Target, a bacterial DUF523 domain-containing protein: MALPPILVSACLVGLCSRYDGVCRPSTVCLDALRGLAWVPCCPEQLGGLPTPRLAADIDGGDGEAVLAGAARIIAKDGADVTASFLRGAEECGKIAAMLGARRAFLKARSPSCAVTGVIGVTAALLRRQGLTLDEF

Starting nanobody (VHH): DVQLQESGGGLVQAGGSLRLSCAASGSTSGLYLMGWWRQAPGKEREFVARILDGGSTLLADSVKGRFTISIDSAENTLALQMNRLKPEDTAVYYCFAEGSRRYWGQGTQVTVSS

In silico complex, binder last:
């Protein structure tokens, strides 16, 4: 039986999924993935947001608060993109469950994926699903 | 604009059950999340449960396994089924919804006697 794949933030492996559309792979993350099966995900694209898009941030709490409906995600122009972030988190959670993934490599300082500091929406959901999270 | 109307509150003995309803009316097509918060006397409001428009639910740890949240999307009616009620569940229960802004109902009192 093959080991379950690692879920990884798409930008870390070089997909051009960042809000600004820039392709910025992490060599540290790619080295850590060497020899392992992995599947890239971008929660914000899975939630229906375009690339490029305006930067957004959590307003009024952290990713756990967003999951509970206590906080919002607001783009730089004031648009409320909370629904898209929640949808994207749910889709990432489905992928993790379908693949039996037990680990995720997530992008630091992201409103979706950050693990340390203010936890992102997708990071919070995956942690609730029992995945071990590593931040890059 | 969205209006939320709760119903189903009342007095119940510990161990009993109660079902709250929340009817949403007005411009509801933009709502992506509905749920319940509660406020006991002298305490701040606390999260109880919410459901997303795709059906995914989240419940507070204090009610997990006892409460169930559901929605009838055809009637825009949110329900909270509360089983094995405890005196500490006594509170005013507020329906809320998220969309273009956050909307709150007026609240319905739930009292659980020992």
């Amino acid at each position: 039986m093959a080991l379950p794949p690692i879920l990884v933030s798409a930008c870390l492996v070089g997909l051009c999924s960042r809000y600004d559309g820039v392709c910025r792979p992490s060599t540290v993350c790619l080295d850590a993935l060497r020899g392992l099966a992995w599947v890239p995900c971008c929660p914000e694209q899975l939630g229906g947001l375009p690339t490029p898009r305006l930067a957004a941030d959590i307003d009024g709490g952290d990713g756990e608060a967003v999951l509970a409906g206590a906080a919002r995600i607001i783009a730089k122009d004031g648009a409320d993109v909370t629904a898209s972030f929640l949808r994207g988190a749910e889709e990432c959670g489905k992928i993790a469950a379908m693949l039996g993934a037990r680990r995720a490599f997530l992008k630091a300082r992201s409103p979706s994926c950050a693990v340390t500091g203010v936890i992102g929406v997708t990071a919070a959901l995956l942690r609730r699903q029992g995945l071990t999270l590593d931040e890059f | 604009d969205v209006q939320l109307q709760e119903s189903g509150g009342g007095l119940v003995q510990a161990g009993g059950s109660l079902r709250l309803s929340c009817a949403a009316s007005g411009s509801t097509s933009g709502l992506y999340l509905m749920g319940w918060w509660r406020q006991a006397p002298g305490k701040e409001r606390e999260f109880v449960a919410r459901i997303l428009d795709g059906g995914s639910t989240l419940l507070a740890d204090s009610v997990k396994g006892r409460f169930t949240i559901s929605i009838d999307s055809a009637e825009n009616t949110l329900a909270l089924q509360m089983n094995r009620l405890k005196p500490e569940d006594t509170a005013v229960y507020y329906c809320f919804a998220e969309g273009s802004r956050r909307y709150w109902g007026q609240g319905t009192q739930v009292t659980v006697s020992s």

The site includes a target loop, G69–A71, flanked by helical L67 and A68 and by R72 on a strand. Helices also supply T82, A83, L86, E90 and R128. At the start, the binder's CDR1 lies against target G69 and T82–L86, while CDR2 reaches L67, A68, L86, E90 and R128. CDR3 meets target G69, A70 and R72, and framework W37 and F47 cover the target's A70 and A68.

Every binding verdict here comes from a computed assessment of the interface, and the structures too are predicted rather than measured. Each mutant is made from, and compared with, the best design so far, called the template. Mutations are always in the binder, which is numbered sequentially rather than by an antibody scheme.

## Mutant 1: G99S

G99S is disfavored by the calculation. In the template, the backbone of this CDR3 glycine hydrogen-bonds to target R72, whereas the mutant cannot be placed reliably. The loop may prefer a conformation that comes most easily to glycine.

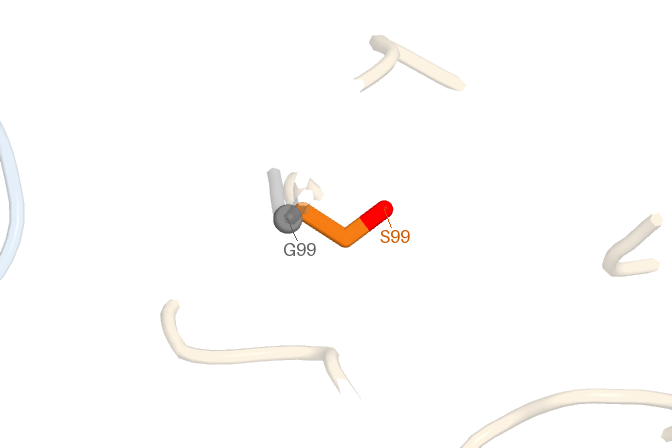
G99S, with no target residue near enough to draw; in the close-ups, old side chains are gray, new ones orange and target residues blue. In every panel, a dashed line is a polar contact in that particular model; a bond that most other predictions lack is treated as absent in the text.

## Mutant 2: L33I

Predicted binding is reduced by L33I. The CDR1 leucine rests against target G69, and with isoleucine the docking becomes uncertain. The two are equally large and hydrophobic, so branching next to the backbone may be what fits poorly.

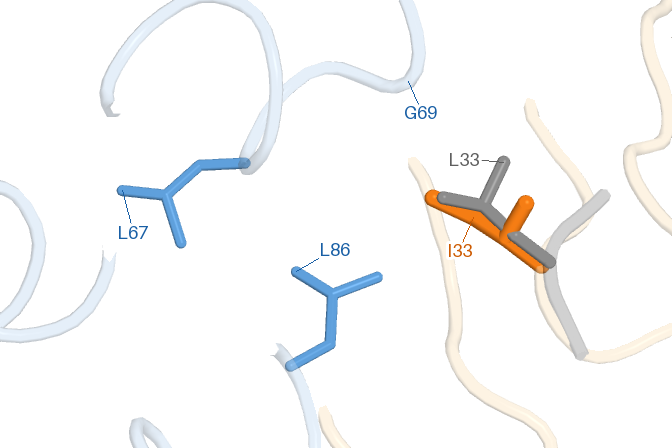
L33I with target L67, G69 and L86.

## Mutant 3: R101S

R101S leaves predicted binding essentially unchanged. This CDR3 arginine only grazes target R72, and serine makes no consistent contact, so the side chain seems to contribute little. The template keeps R101.

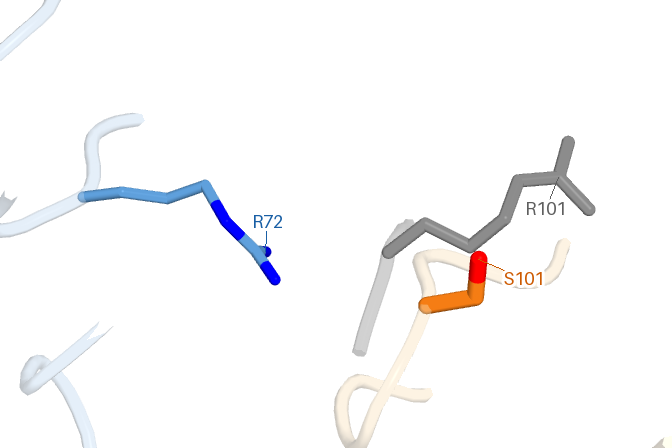
R101S beside target R72.

## Mutant 4: Y32H and L52M

Together, Y32H and L52M are strongly disfavored by the calculation. Binder Y32 covers target T82, A83 and L86, and binder L52 meets target L86 and E90. The mutant has no dependable binding mode. A more polar ring and a more flexible chain could each loosen the cover over target L86, but their effects cannot be separated.

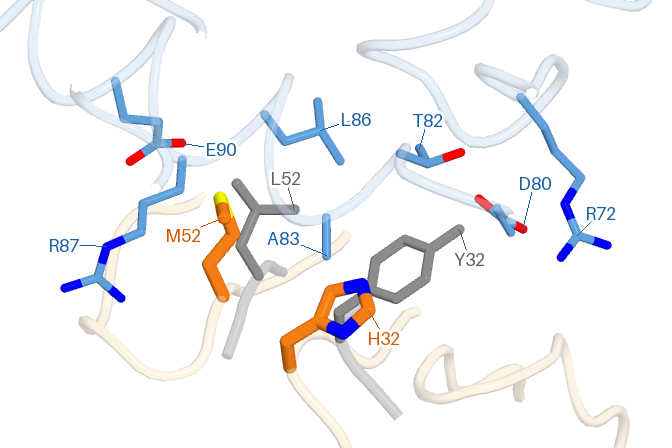
Y32H and L52M with target residues including T82, A83, L86 and E90.

## Mutant 5: L33I and R102F

With L33I and R102F, predicted binding is greatly reduced. The template's L33 touches target G69, while its R102 hydrogen-bonds to that glycine's backbone and lies against target A70. No convincing complex emerges for the mutant. The drop exceeds that for L33I alone, suggesting a further cost from phenylalanine, whose side chain cannot donate the hydrogen bond.

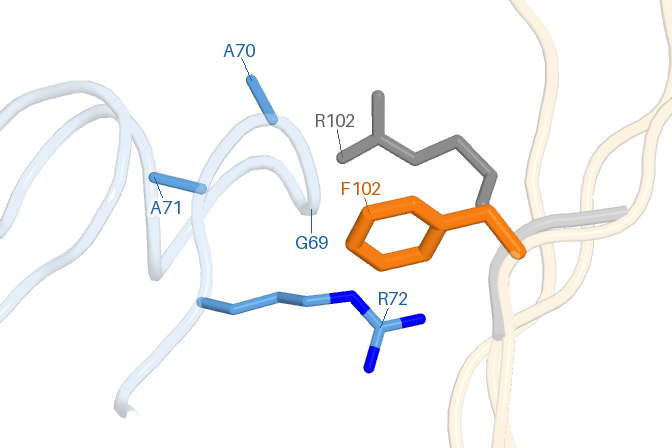
R102F, overlaid on the earlier design's pose, with target G69–R72.

## Mutant 6: Y32H and L58K

The calculation strongly disfavors Y32H combined with L58K. Binder Y32 normally covers target T82, A83 and L86, and binder L58 lies against target L67 and R128. The mutant's position is unresolved. Both Y32H mutants fare badly, which casts suspicion on histidine, although lysine here also brings a positive charge toward target R128.

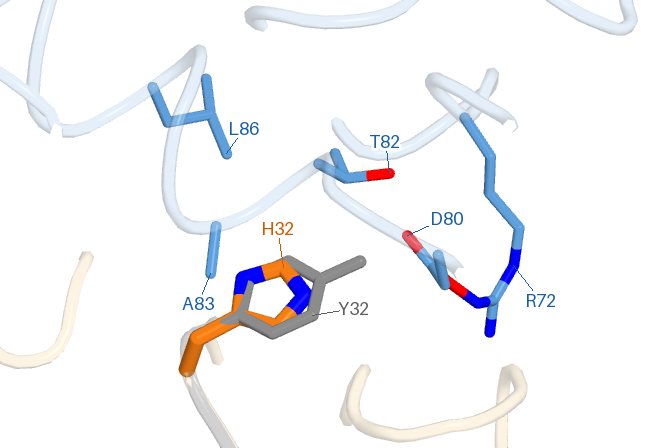
Y32H, overlaid on the earlier design's pose, with target T82, A83, L86 and their neighbors.

## Mutant 7: R50T

R50T improves predicted binding and enters the template. Like arginine, threonine at this CDR2 position hydrogen-bonds to the backbone of target L67 and touches target A68. The gains are elsewhere: the backbones of binder G54 and G55 now bond to target E90, and binder Y32 bonds to target R72. The shorter side chain may let the loops settle closer while doing the same local job.

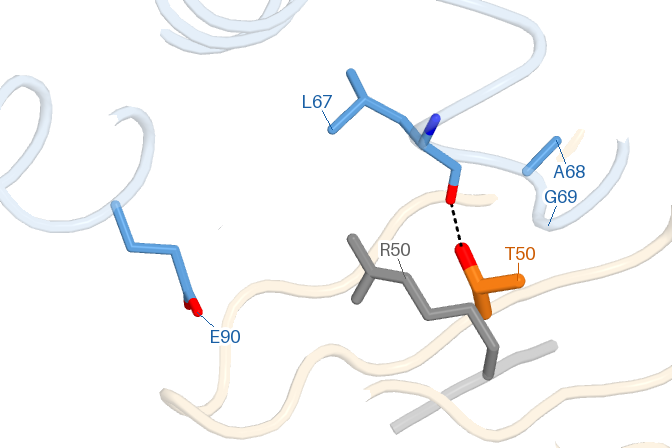
R50T with target L67, A68, G69 and E90.

## Mutant 8: D53N and E98L

The pair D53N and E98L is favored by the calculation, and both are carried forward. Binder position 53 only brushes target E90 before and after, though asparagine removes a negative charge near that glutamate. Leucine 98 gives up a salt bridge to target R72 and lies against target G69 instead. Binder Y32 and G99 also lose their hydrogen bonds to target R72. These polar contacts appear dispensable, but either mutation could account for the gain.

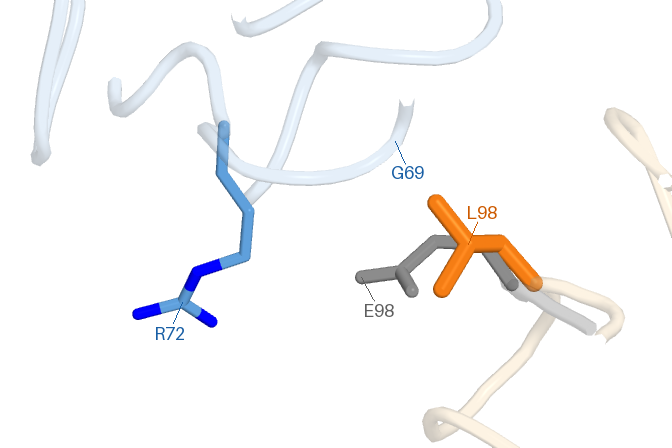
E98L with target G69 and R72.

## Mutant 9: G54I and R102P

Predicted binding is sharply reduced by G54I with R102P. Isoleucine 54 keeps the backbone bond to target E90 and adds contact with target E90 and E91, and binder N53 gains a backbone bond to target E90. Proline 102 loses the bond to target G69 and has no lasting contact. That loss, possibly with a distorted CDR3, is the likelier cause, though it is not isolated here.

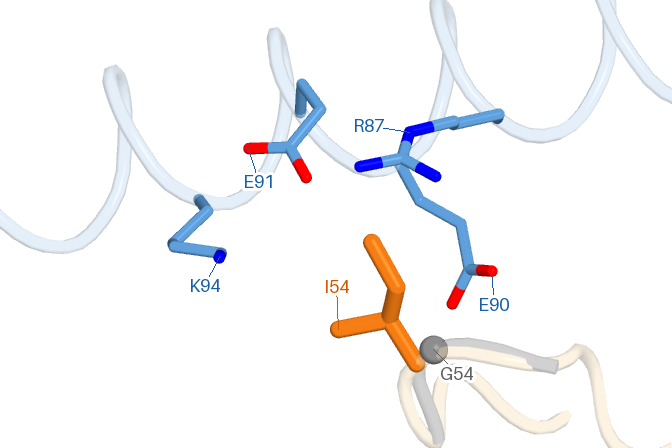
G54I with target R87, E90, E91 and K94.

## Mutant 10: Y32F and L33M

Y32F with L33M gives improved predicted binding and becomes the template. Phenylalanine covers target T82, A83 and L86 as tyrosine does, without a hydroxyl that has already lost its bond to target R72. Methionine keeps the contact with target G69 and extends to target L67, plausibly because it is long and unbranched. Binder L98 now touches target R72, and binder G99 regains its backbone bond there. The credit belongs to the pair.

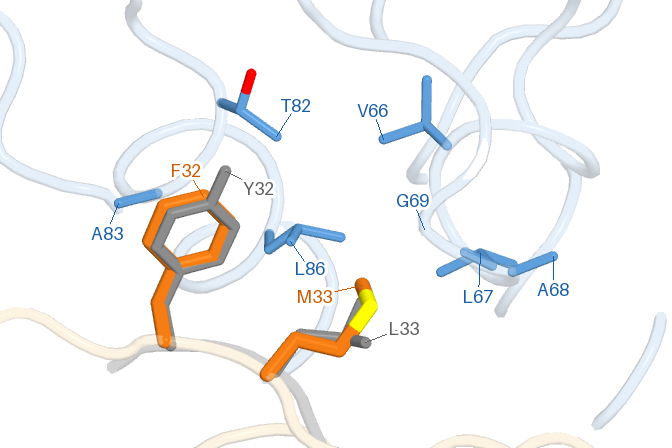
Y32F and L33M with target V66–G69, T82, A83 and L86.

## Mutant 11: R102A

R102A on its own is strongly disfavored by the calculation. Alanine cannot replace arginine's hydrogen bond to the backbone of target G69, and the binder no longer docks in a well-defined way. This single mutation marks R102 as a likely anchor and supports its part in the R102F and R102P results.

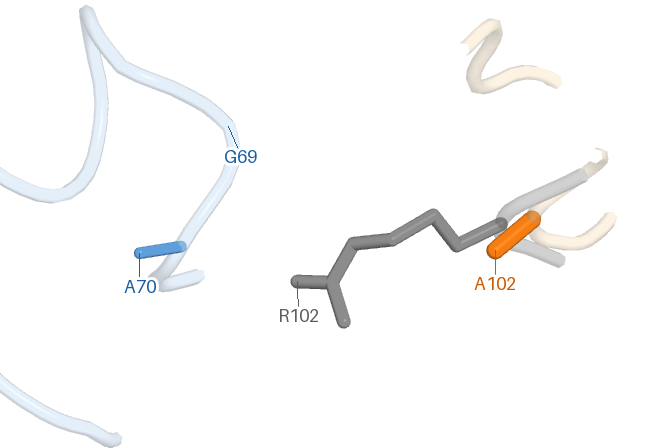
R102A, overlaid on the earlier design's pose, with target G69 and A70.

## Mutant 12: G55V and G99D

For G55V with G99D, predicted binding is much reduced. Valine 55 loses the backbone bond to target E90, as does neighboring binder G54. Binder N53 picks up a bond to target E90 and binder M33 reaches target L86, while aspartate 99 retains the backbone bond to target R72. Branched valine may reshape the CDR2 turn, but the G99S result suggests that losing glycine 99 could also matter.

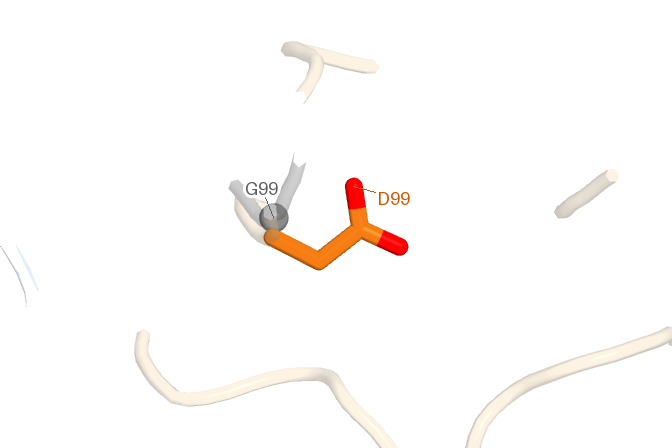
G99D, with no target residue close enough to be drawn.

## Mutant 13: L58V and L98W

The calculation favors L58V with L98W, and the template takes both. Valine preserves leucine's contacts with target L67 and R128. At binder position 98, leucine touches only target R72, whereas tryptophan spans target G69, R72 and T82. Binder G99 loses its bond to target R72. The broad indole ring is a plausible source of the gain, though neither mutation is tried alone.

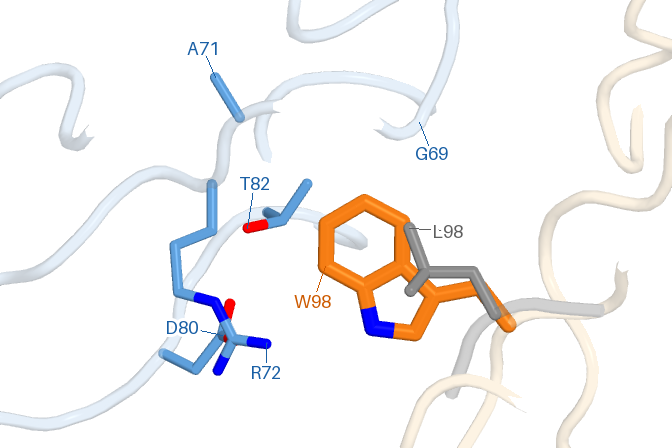
L98W with target G69, A71, R72, D80 and T82.

## Mutant 14: T50I and R102Y

T50I plus R102Y greatly reduces predicted binding. In the template, binder T50 and R102 hydrogen-bond to the backbones of target L67 and G69, respectively, and the mutant has no trustworthy placement. Isoleucine lacks threonine's hydroxyl. Tyrosine removes a positive charge near target R72 but probably cannot mimic arginine's bond. Since replacing R102 can be this costly by itself, the effect of T50I stays unknown.

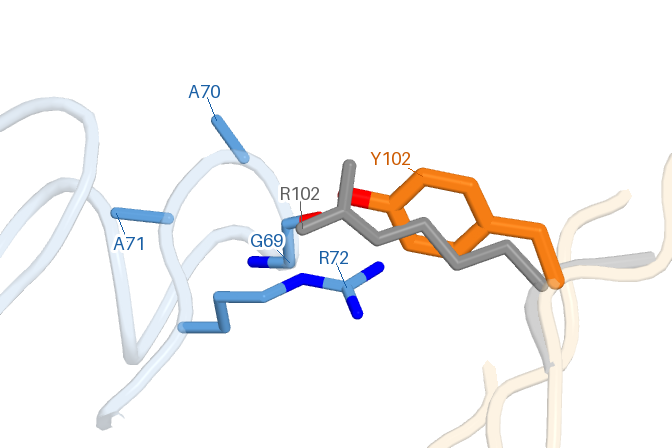
R102Y, overlaid on the earlier design's pose, with target G69–R72.

## Mutant 15: V58K

Predicted binding is reduced with V58K. Lysine keeps valine's contacts with target L67 and R128, reaches target A68 and forms a salt bridge with target E64, but it also puts positive charge close to target R128. The backbone bond to that arginine shifts from binder L59 to T57, and binder W37 loses its nonpolar contact with target A68. Repulsion and displacement seem to outweigh the new salt bridge.

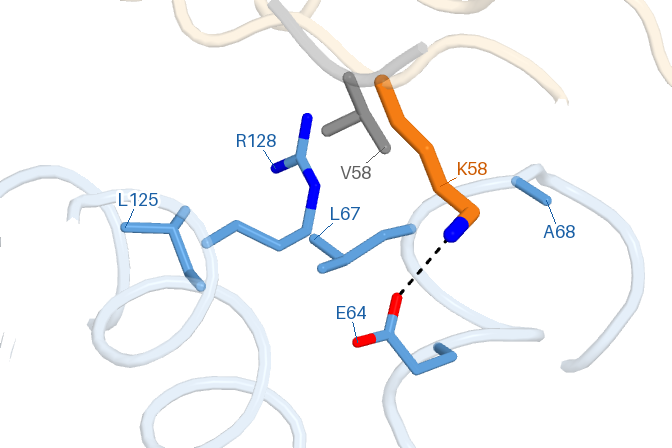
V58K with target E64, L67, A68, L125 and R128.

## Mutant 16: V58L and R102W

The combination of V58L and R102W is heavily disfavored by the calculation. Binder V58 sits against target L67 and R128 and binder R102 bonds to target G69, but the mutant's arrangement is too uncertain to assign contacts. Leucine 58 is accommodated in earlier templates, so tryptophan 102 is the stronger suspect. It can donate a hydrogen bond but lacks arginine's flexible reach.

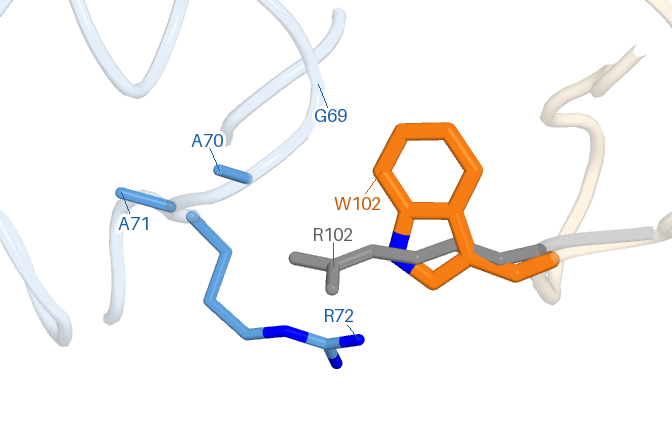
R102W, overlaid on the earlier design's pose, with target G69–R72.

## Mutant 17: F32N and G54A

F32N and G54A together reduce predicted binding. Of phenylalanine's contacts with target T82, A83 and L86, asparagine keeps only A83. Binder W98 trades target T82 for A70, and binder M33 reaches target L86. Alanine 54 retains its backbone bond to target E90 and adds nonpolar contact, while binder N53 gains a bond there. Losing the aromatic cover is the more evident explanation, although G54A may contribute.

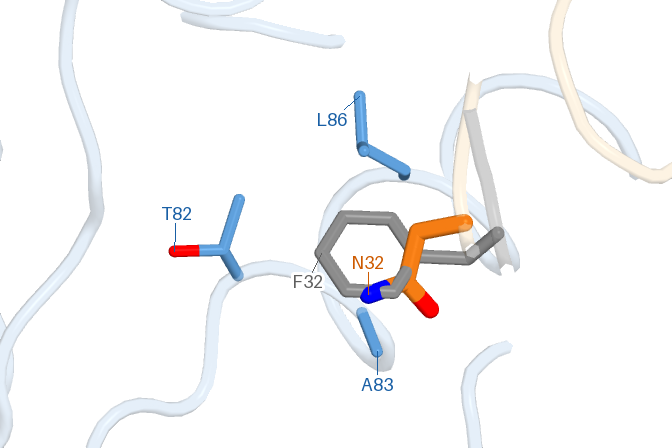
F32N with target T82, A83 and L86.

## Mutant 18: G55K and L59E

With G55K and L59E, predicted binding is about the same, and neither is adopted. Binder position 55 still bonds to target E90 and position 59 to target R128, both through the backbone. The new charges complement those target residues, yet no salt bridge appears. Position 55 can evidently accept a side chain, at least in this pairing.

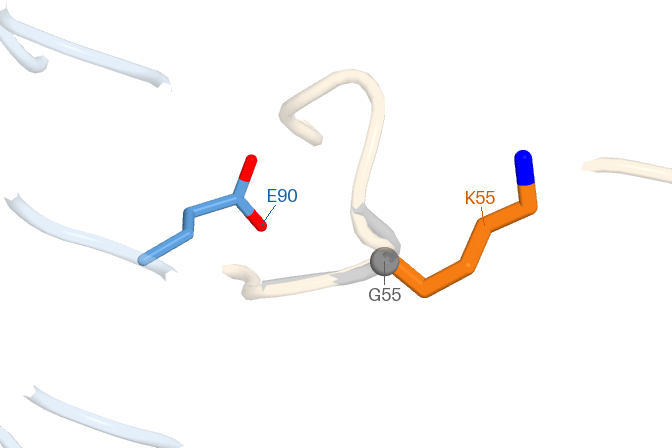
G55K beside target E90.

## The resulting design

The best design is mutant 13: DVQLQESGGGLVQAGGSLRLSCAASGSTSGLFMMGWWRQAPGKEREFVATILNGGSTVLADSVKGRFTISIDSAENTLALQMNRLKPEDTAVYYCFAWGSRRYWGQGTQVTVSS

It differs from the start by Y32F, L33M, R50T, D53N, L58V and E98W. Its predicted binding is greatly improved, and its interface is modelled with confidence.

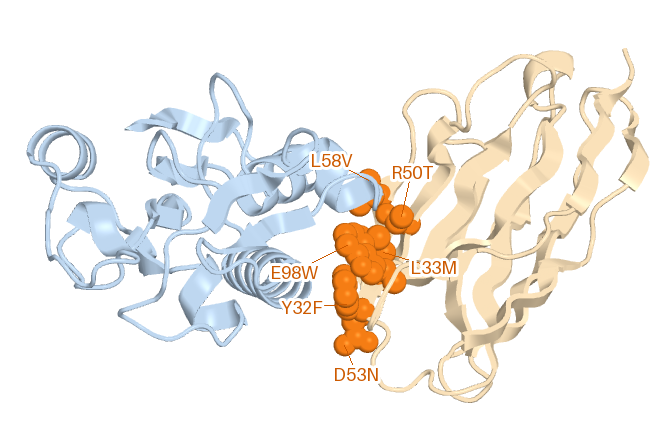
The final complex, with the target in pale blue, the binder in pale orange and side chains that differ from the start as orange spheres.

## What this target wants

The predictions favor a binder that bonds to the target's exposed backbone and covers the nonpolar surface around it. The clearest requirement is arginine at binder position 102, bonding to target G69 despite the like charge of nearby target R72. Every mutant that replaces it is strongly disfavored. At binder position 50, threonine is preferred to arginine for the bond to target L67. Framework W37 and F47 and CDR3 F96 cover target A68–A70, but are never varied.

For nonpolar cover, the favored design places binder F32 over target T82, A83 and L86, M33 against target L67 and G69, and W98 across target G69, R72 and T82. Binder V58 meets target L67 and R128, and binder L52 meets target L86 and E90. The residues at 32, 33, 58 and 98 arrive in pairs, so their individual contributions remain uncertain. The CDR2 backbone holds target E90 through binder positions 54–56, and target R128 through position 59.

Single mutations argue against isoleucine at binder position 33, lysine at 58 and serine at 99. Paired mutations suggest also avoiding polar replacements for the ring at 32 and valine at 55. Salt bridges alone are a poor guide here: a favored mutant gives up the one to target R72, and a disfavored mutant gains one to target E64.